# Editing a minibinder against a PepSY-like protein from Methylomonas

The surface this binder covers is built around several strands of the target, where leucines and valines offer nonpolar patches, bordered by loops and short helical stretches bearing charged and polar side chains. The target is a beta-lactamase-inhibitor-like PepSY-like domain-containing protein from Methylomonas. Nothing here has been measured: every structure and every effect is a prediction.

Target sequence: MLALALSGAASQALAQEAPVSDKVRASVLKRHPQATDMQGQLETHFGQQLLEVSFKDAEGQVLHELFRSNGALFTGELVLENPQQVPPMVTETVKANFPDSRIEKAELVVNPNGVGEEYELLIDSANGKWRIAVNDKGEVTSKERR

Starting binder, 73 residues: MKEEFLKKLEEIIKKVIPDEEKRKKFFKKFGTTEEFAKKVVKFPKNEAQMKPKLIYLKHVIIMEAAEEEEKNQ

Modelled complex:
């Protein structure tokens, strides 16, 4: 399924066109009654297939919510406008683990069950491209070559 | 920085939970605005961090309010 997408080229358009069920749409609208421009894309993340739903809130901010296959909310994500918005502790952790690297993209993961903030980062380094997570103590909690 | 951050967060809580009774329940569960914020984020150390942390906390409040409403049904 997603392995077929790896055989030729990354197909962002196919993933972005996944349907958003009535159940999932109702769930988003319950939290964001003025949500518009809902679009879905399938993503394998944390070892499971998740539906990523992007939409605009009342103020025009683009938000992401991730849903399990049964339609239950898994988590939310906020894409940061630029890397300067991550705390210095996070950038210091990246520098220590990936010298001479660049943070391509940063997200705040909304943790519905936990306390504390976690940053998911896309890293360009001399040794390749990486997806990592760094918590608010500066610890790398996941690390995956991409 | 802390004072401005907490003031803006109080405004967000009022916007997301406009009903006074539900807001009172939120504060009973989480404590003061400052106590809630401390549980979830480290306070911003500069202006660049202010906006994303406020948006993040807004989403936490939205999710909590939605979950609480489901329990009352």
């Amino acid at each position: 399924m997603l392995a077929l997408a790896l055989s030729g080229a990354a197909s962002q358009a196919l993933a972005q066109e996944a349907p958003v069920s009535d159940k999932v749409r109702a769930s988003v609208l319950k939290r964001h009654p003025q949500a518009t421009d809902m679009q879905g894309q399938l993503e394998t993340h944390f070892g499971q297939q998740l539906l990523e739903v992007s939409f605009k809130d009342a103020e025009g901010q683009v938000l992401h919510e991730l849903f399990r296959s049964n339609g239950a909310l898994f988590t939310g994500e906020l894409v940061l406008e630029n890397p300067q918005q991550v705390p210095p502790m996070v950038t210091e952790t990246v520098k220590a683990n990936f010298p001479d690297s660049r943070i391509e993209k940063a997200e705040l993961v909304v943790n519905p069950n936990g306390v504390g903030e976690e940053y998911e980062l896309l890293i360009d380094s001399a040794n390749g491209k990486w997806r990592i997570a760094v918590n608010d103590k500066g610890e790398v909690t996941s690390k995956e070559r991409r | 920085m802390k004072e401005e951050f907490l003031k803006k967060l109080e405004e967000i809580i009022k916007k997301v939970i406009p009903d006074e009774e539900k807001r009172k329940k939120f504060f009973k569960k989480f404590g003061t605005t400052e106590e809630f914020a401390k549980k979830v984020v480290k306070f911003p150390k500069n202006e660049a961090q202010m906006k994303p942390k406020l948006i993040y906390l807004k989403h936490v409040i939205i999710m909590e309010a939605a979950e609480e409403e489901e329990k009352n049904q």

The binder lays its fourth helix across the strands, while the end of its third helix and the following loop run alongside target G116 and E117. Every edit is to the binder, and each design is made from the best design so far and compared with it.

## I55L

What happens when I55, in the fourth helix, becomes leucine?

I55L is predicted to be harmless. Isoleucine rests against target Q61 and L78, whereas leucine keeps only L78. A nonpolar side chain of the same size seems to serve about equally well. The starting design stays.

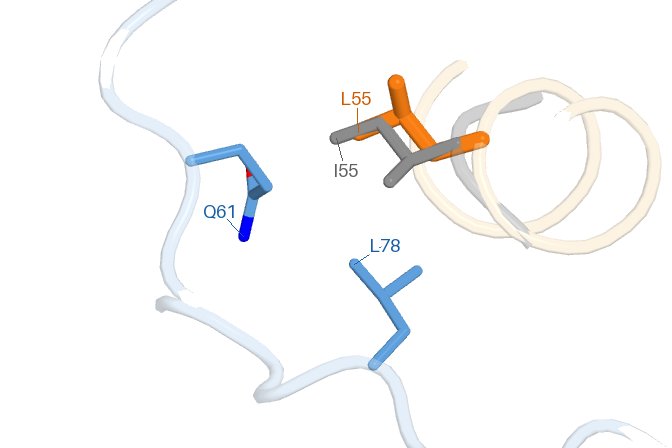
Binder I55L beside target Q61 and L78, with the old side chain gray, the new one orange and target residues blue. The close-ups each come from a single predicted structure, whose polar contacts are dashed; the text goes by what most predictions agree on, which may be fewer bonds.

## K51R

Can arginine stand in for K51 in the same helix?

K51R is predicted to diminish binding and is dropped. Lysine forms a salt bridge with target E81, but the arginine design cannot be placed reliably on the target. The charge is unchanged, and there are no dependable new contacts to explain the loss.

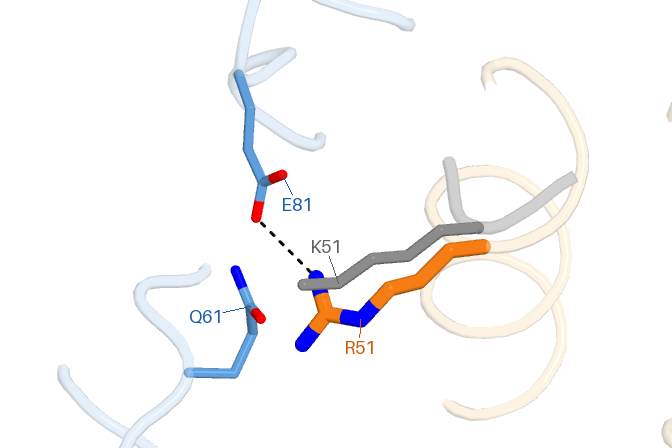
Binder K51R with target Q61 and E81.

## V41A

How does the loop respond to alanine in place of V41?

V41A leaves computed binding about level, so valine stays. Valine only grazes target E117, while alanine settles against it. Binder H59 gains contact with target V110, but binder K42 loses its backbone hydrogen bond to E117, and these changes may cancel.

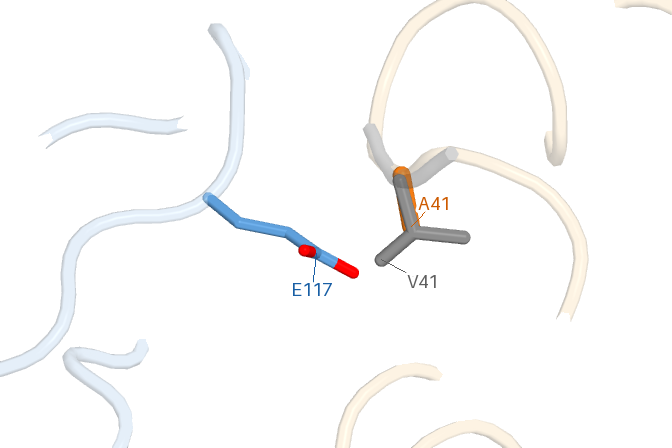
Binder V41A next to target E117.

## E70R

What does reversing the charge of E70, late in the fourth helix, do?

E70R is predicted to make little difference and is not kept. Glutamate only brushes target K30 in this design, and arginine finds no lasting partner, so there appears to be little interaction to lose.

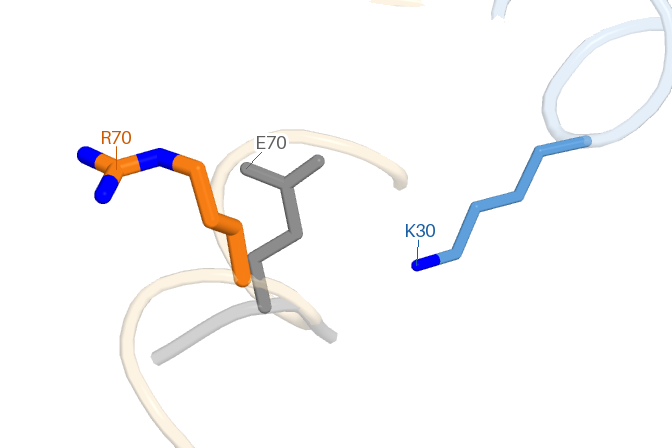
Binder E70R near target K30.

## V40Y

What if V40, at the end of the third helix, grows into tyrosine?

V40Y is predicted to boost binding. Valine contributes a hydrogen bond between its backbone and that of target E117. Tyrosine keeps this, leans on target P112 and hydrogen-bonds to the proline's backbone. Binder K42 also gains a bond to the backbone of target D136.

Aromatic rings sit well against proline, and tyrosine's reach probably lets it supply both a nonpolar face and a polar tip to this loop. This becomes the best design so far.

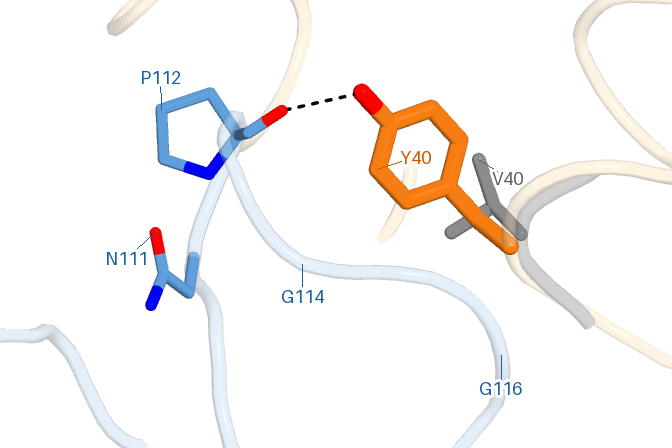
Binder V40Y with target N111, P112, G114 and G116.

## V60S

How does a small polar serine fare in place of V60 in the fourth helix?

Computed binding hardly moves with V60S, and the edit is set aside. Valine touches target P112, while serine just skims V110. New contacts from binder K51, P52 and H59 to target E81, L80 and E65, respectively, may make up the difference.

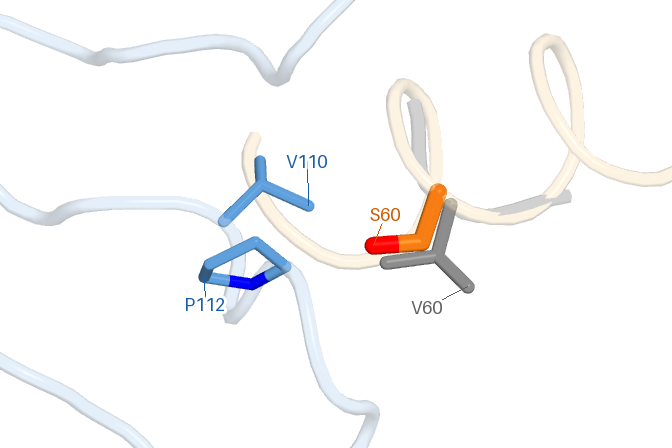
Binder V60S beside target V110 and P112.

## K39F+V41S

What comes of changing both neighbors of binder Y40?

With K39F+V41S, the design is predicted to bind more tightly. Phenylalanine preserves the lysine's backbone hydrogen bond with target G116 and adds nonpolar contact with V115. Serine lies against target E117, as valine does by now, and adds a hydrogen bond to it. Binder Y56 and H59 gain contacts too, although K42 loses its bond to the backbone of target D136.

Each new side chain suits its partner, a ring for a valine and a hydroxyl for an acid, but their contributions cannot be separated here. Both are carried forward.

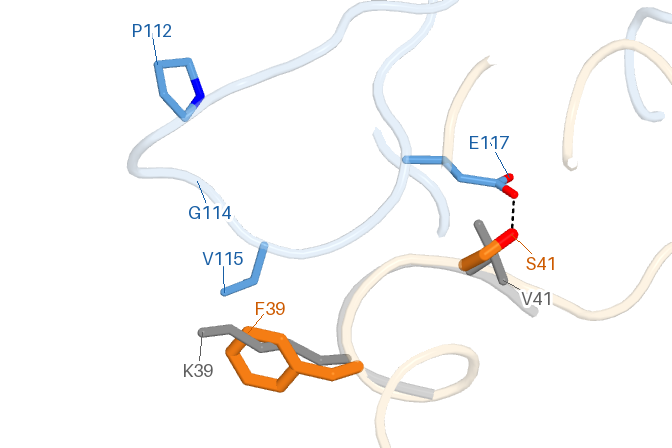
Binder K39F+V41S with target P112, G114, V115 and E117.

## F39K+K42P

What if position 39 returns to lysine while loop residue K42 becomes proline?

Computed binding goes down with F39K+K42P, and neither edit is kept. K39 retains the phenylalanine's contacts with target V115 and G116. P42 touches target E117 but lacks K42's backbone hydrogen bond to it and its contact with D136. Proline has no backbone NH to donate, which may matter, though either edit could be responsible.

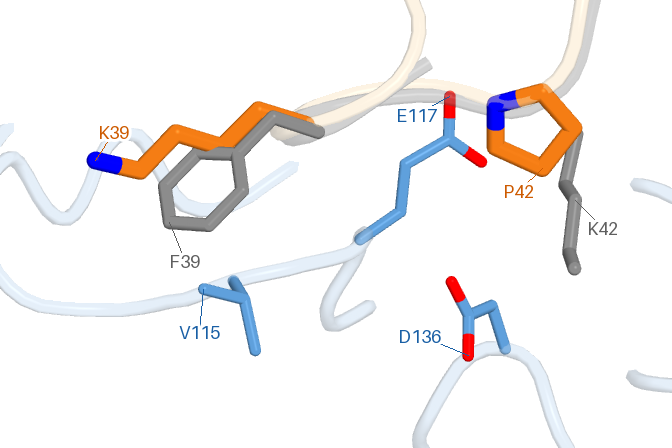
Binder F39K+K42P with target V115, E117 and D136.

## Y56F

What is the effect of removing the hydroxyl from Y56, midway along the fourth helix?

Y56F is predicted to be harmful. Both rings lie on target L108, V109 and V110, but only tyrosine reaches E117. Binder M63 also loses touch with target P112. The hydroxyl, which bonds to the backbone of target V109 in the starting design, probably helps seat the ring at the polar rim of this patch. Tyrosine stays.

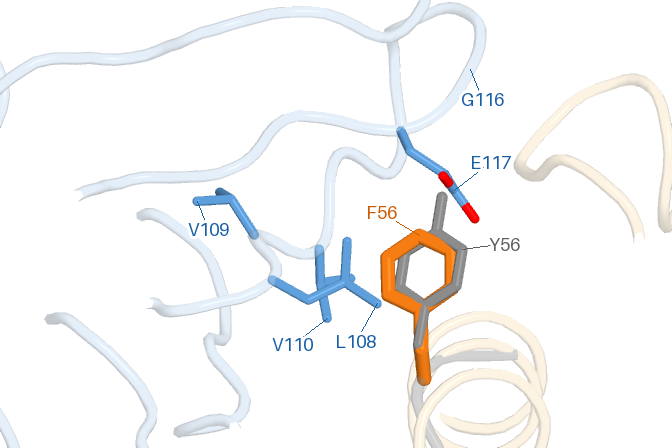
Binder Y56F with target L108, V109, V110, G116 and E117.

## V60I

What does one more carbon at position 60 do?

Computed binding goes up with V60I. Valine by now makes only glancing contact with target V110, whereas isoleucine fits against V110, N111 and P112. Since shrinking to serine has little effect, valine probably contributes little, and the longer side chain seems to close a gap. This is now the best design so far.

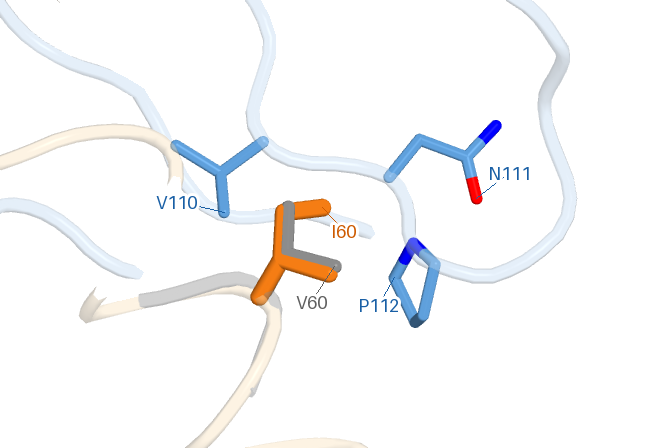
Binder V60I with target V110, N111 and P112.

## F39M

Can a flexible methionine replace the ring of F39?

The F39M design is predicted to bind much more weakly and is dropped. The backbone bond with target G116 survives, but the contact with V115 goes. So do binder H59's contact with target E65 and a salt bridge that binder E70 now makes with target K30. These distant losses suggest that the ring helps steady the whole binder.

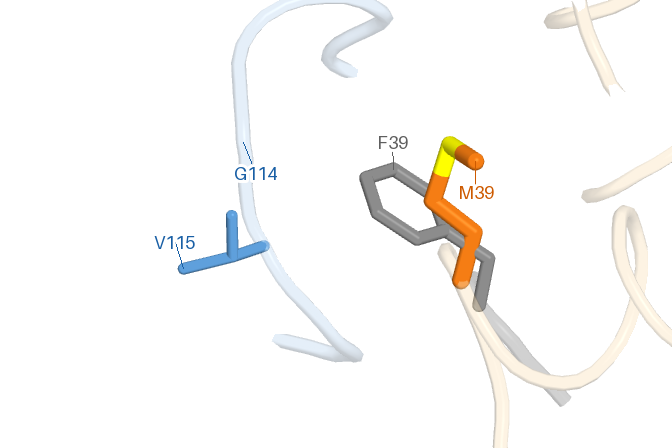
Binder F39M near target G114 and V115.

## P52R

What happens when P52, early in the fourth helix, becomes arginine?

P52R is predicted to diminish binding sharply, so proline stays. Proline nestles against target Q85, while arginine reaches L80 and hydrogen-bonds to Y119 instead. Binder K42 loses its backbone bond to target E117, A48 leaves target Q84, and Y56 leaves target V109. The long side chain probably wins its contacts by shifting its neighbors out of place.

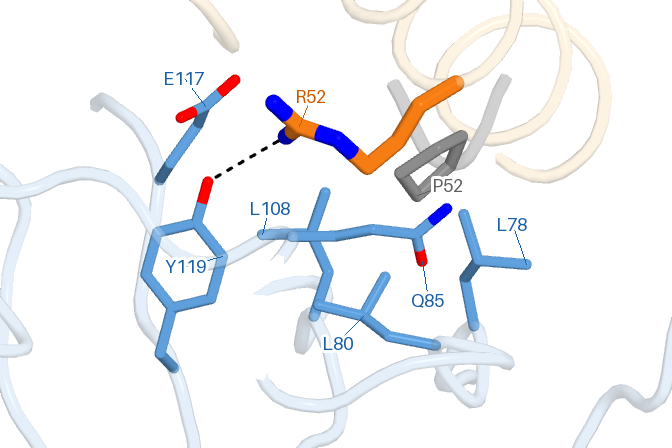
Binder P52R with target L78, L80, Q85, L108, E117 and Y119.

## Y40D

How does aspartate do in place of Y40?

Y40D is predicted to be very harmful and is discarded. Tyrosine both covers target P112 and bonds to its backbone, whereas the aspartate design has no trustworthy modelled placement. A short, charged side chain is probably unable to do either job.

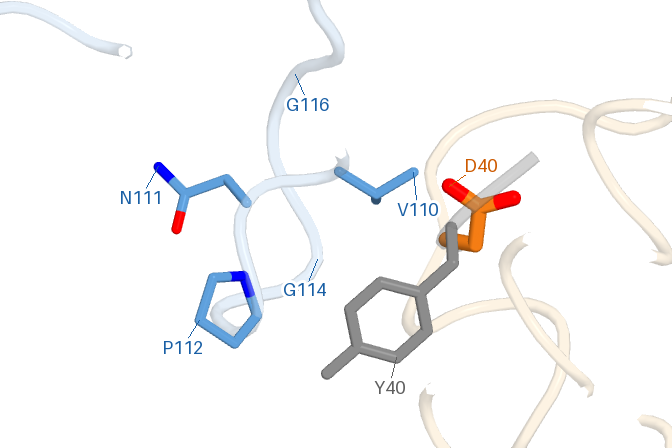
Binder Y40D with target V110, N111, P112, G114 and G116.

## E70K+Q73N

What follows from editing E70 and the binder's last residue together?

Computed binding falls steeply with E70K+Q73N, and the pair is dropped. E70 forms a salt bridge with target K30 and Q73 grazes the same lysine, but neither replacement holds a contact. Binder K51 gains a salt bridge to target E81 without rescuing the design. The broken bridge to K30 is the likelier cause, though this pair alone cannot show it.

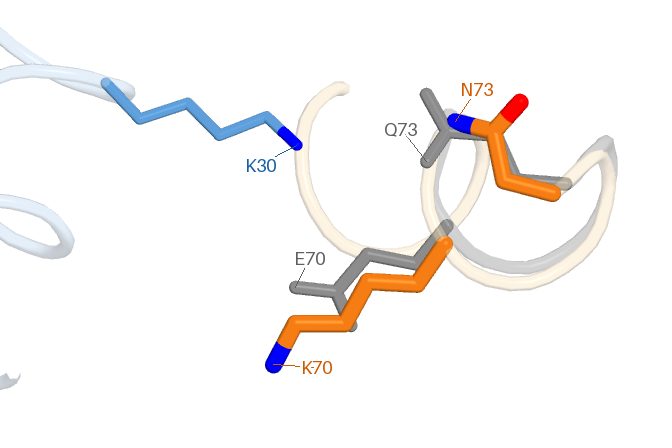
Binder E70K+Q73N near target K30.

## I55V

What if I55 is shortened to valine?

I55V is predicted to be harmless, and isoleucine stays. The smaller side chain still meets both target Q61 and L78. Together with the leucine result, this suggests a position that accepts several aliphatic shapes.

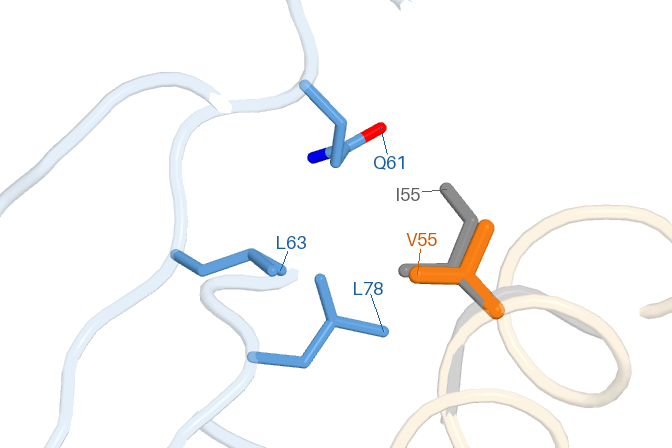
Binder I55V with target Q61, L63 and L78.

## E70K

What does E70K do on its own?

This design is predicted to bind far more weakly and is not kept. The salt bridge to target K30 disappears, lysine finds no replacement partner, and binder I60 slips off target P112. The edit thus suffices for a large loss without Q73N. The earlier neutral result for E70R probably reflects its setting: in that design, the glutamate has no bridge to lose.

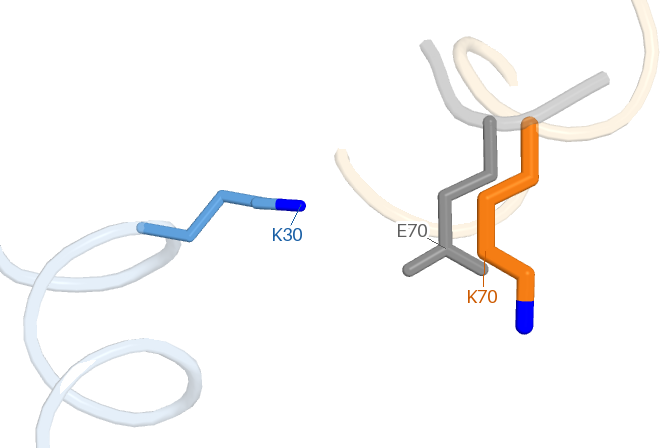
Binder E70K near target K30.

## Y40V+N46Q

What if Y40 returns to valine while loop residue N46 lengthens to glutamine?

Y40V+N46Q is predicted to diminish binding greatly, and both edits are dropped. Beforehand, Y40 holds target P112 and N46 lightly touches target Q84. Afterwards, the binder's position is too uncertain to assign contacts. Losing tyrosine is a plausible cause, but the starting design sits on the target with valine here, so N46Q or the combination may also matter.

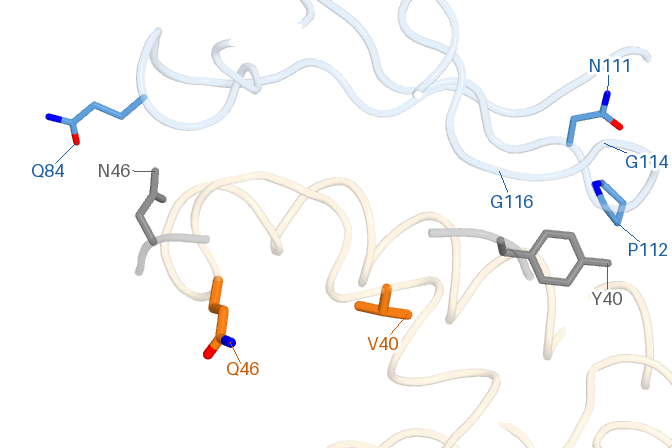
Binder Y40V+N46Q overlaid on the earlier design's pose, with target Q84, N111, P112, G114 and G116.

## The final design

The best design overall carries K39F+V40Y+V41S+V60I. It is predicted to bind much more tightly than the start, and its interface is modelled with confidence.

Final sequence: MKEEFLKKLEEIIKKVIPDEEKRKKFFKKFGTTEEFAKFYSKFPKNEAQMKPKLIYLKHIIIMEAAEEEEKNQ

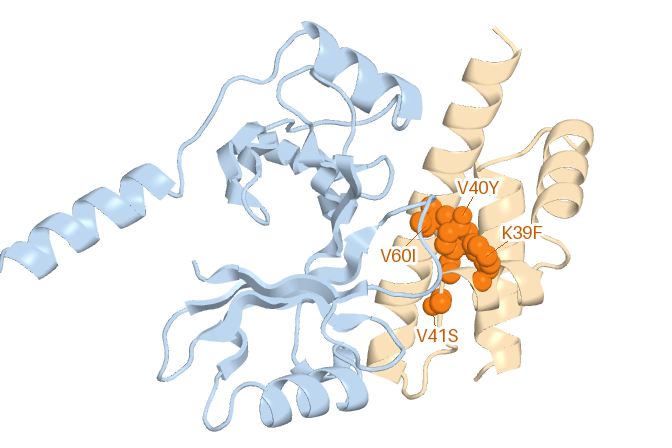
The whole final complex, with the target pale blue, the binder pale orange and the side chains that differ from the start as orange spheres.

## What this target wants from a binder

The predictions favor a close grip on the target stretch from L108 to E117. Binder position 39 does best with phenylalanine against V115, and position 40 with tyrosine, which covers P112 and bonds to its backbone. Position 56 prefers tyrosine, with its ring on L108 to V110 and its hydroxyl available to bond to the target backbone. Position 60 favors a nonpolar side chain long enough to span V110 to P112, as isoleucine does.

Polar partners complete the modelled interface. Target E117 engages binder S41, the backbone of K42 and the charge of K53, although serine's benefit is seen only together with K39F. An acid at position 70 pairs with target K30. Compact proline suits position 52, while position 55 accepts isoleucine, leucine or valine.

The predictions argue against methionine at 39, aspartate at 40, phenylalanine at 56, arginine at 51 or 52, and lysine at 70 once the bridge to K30 has formed. Proline at 42 and glutamine at 46 are suspect, but each appears only alongside another edit.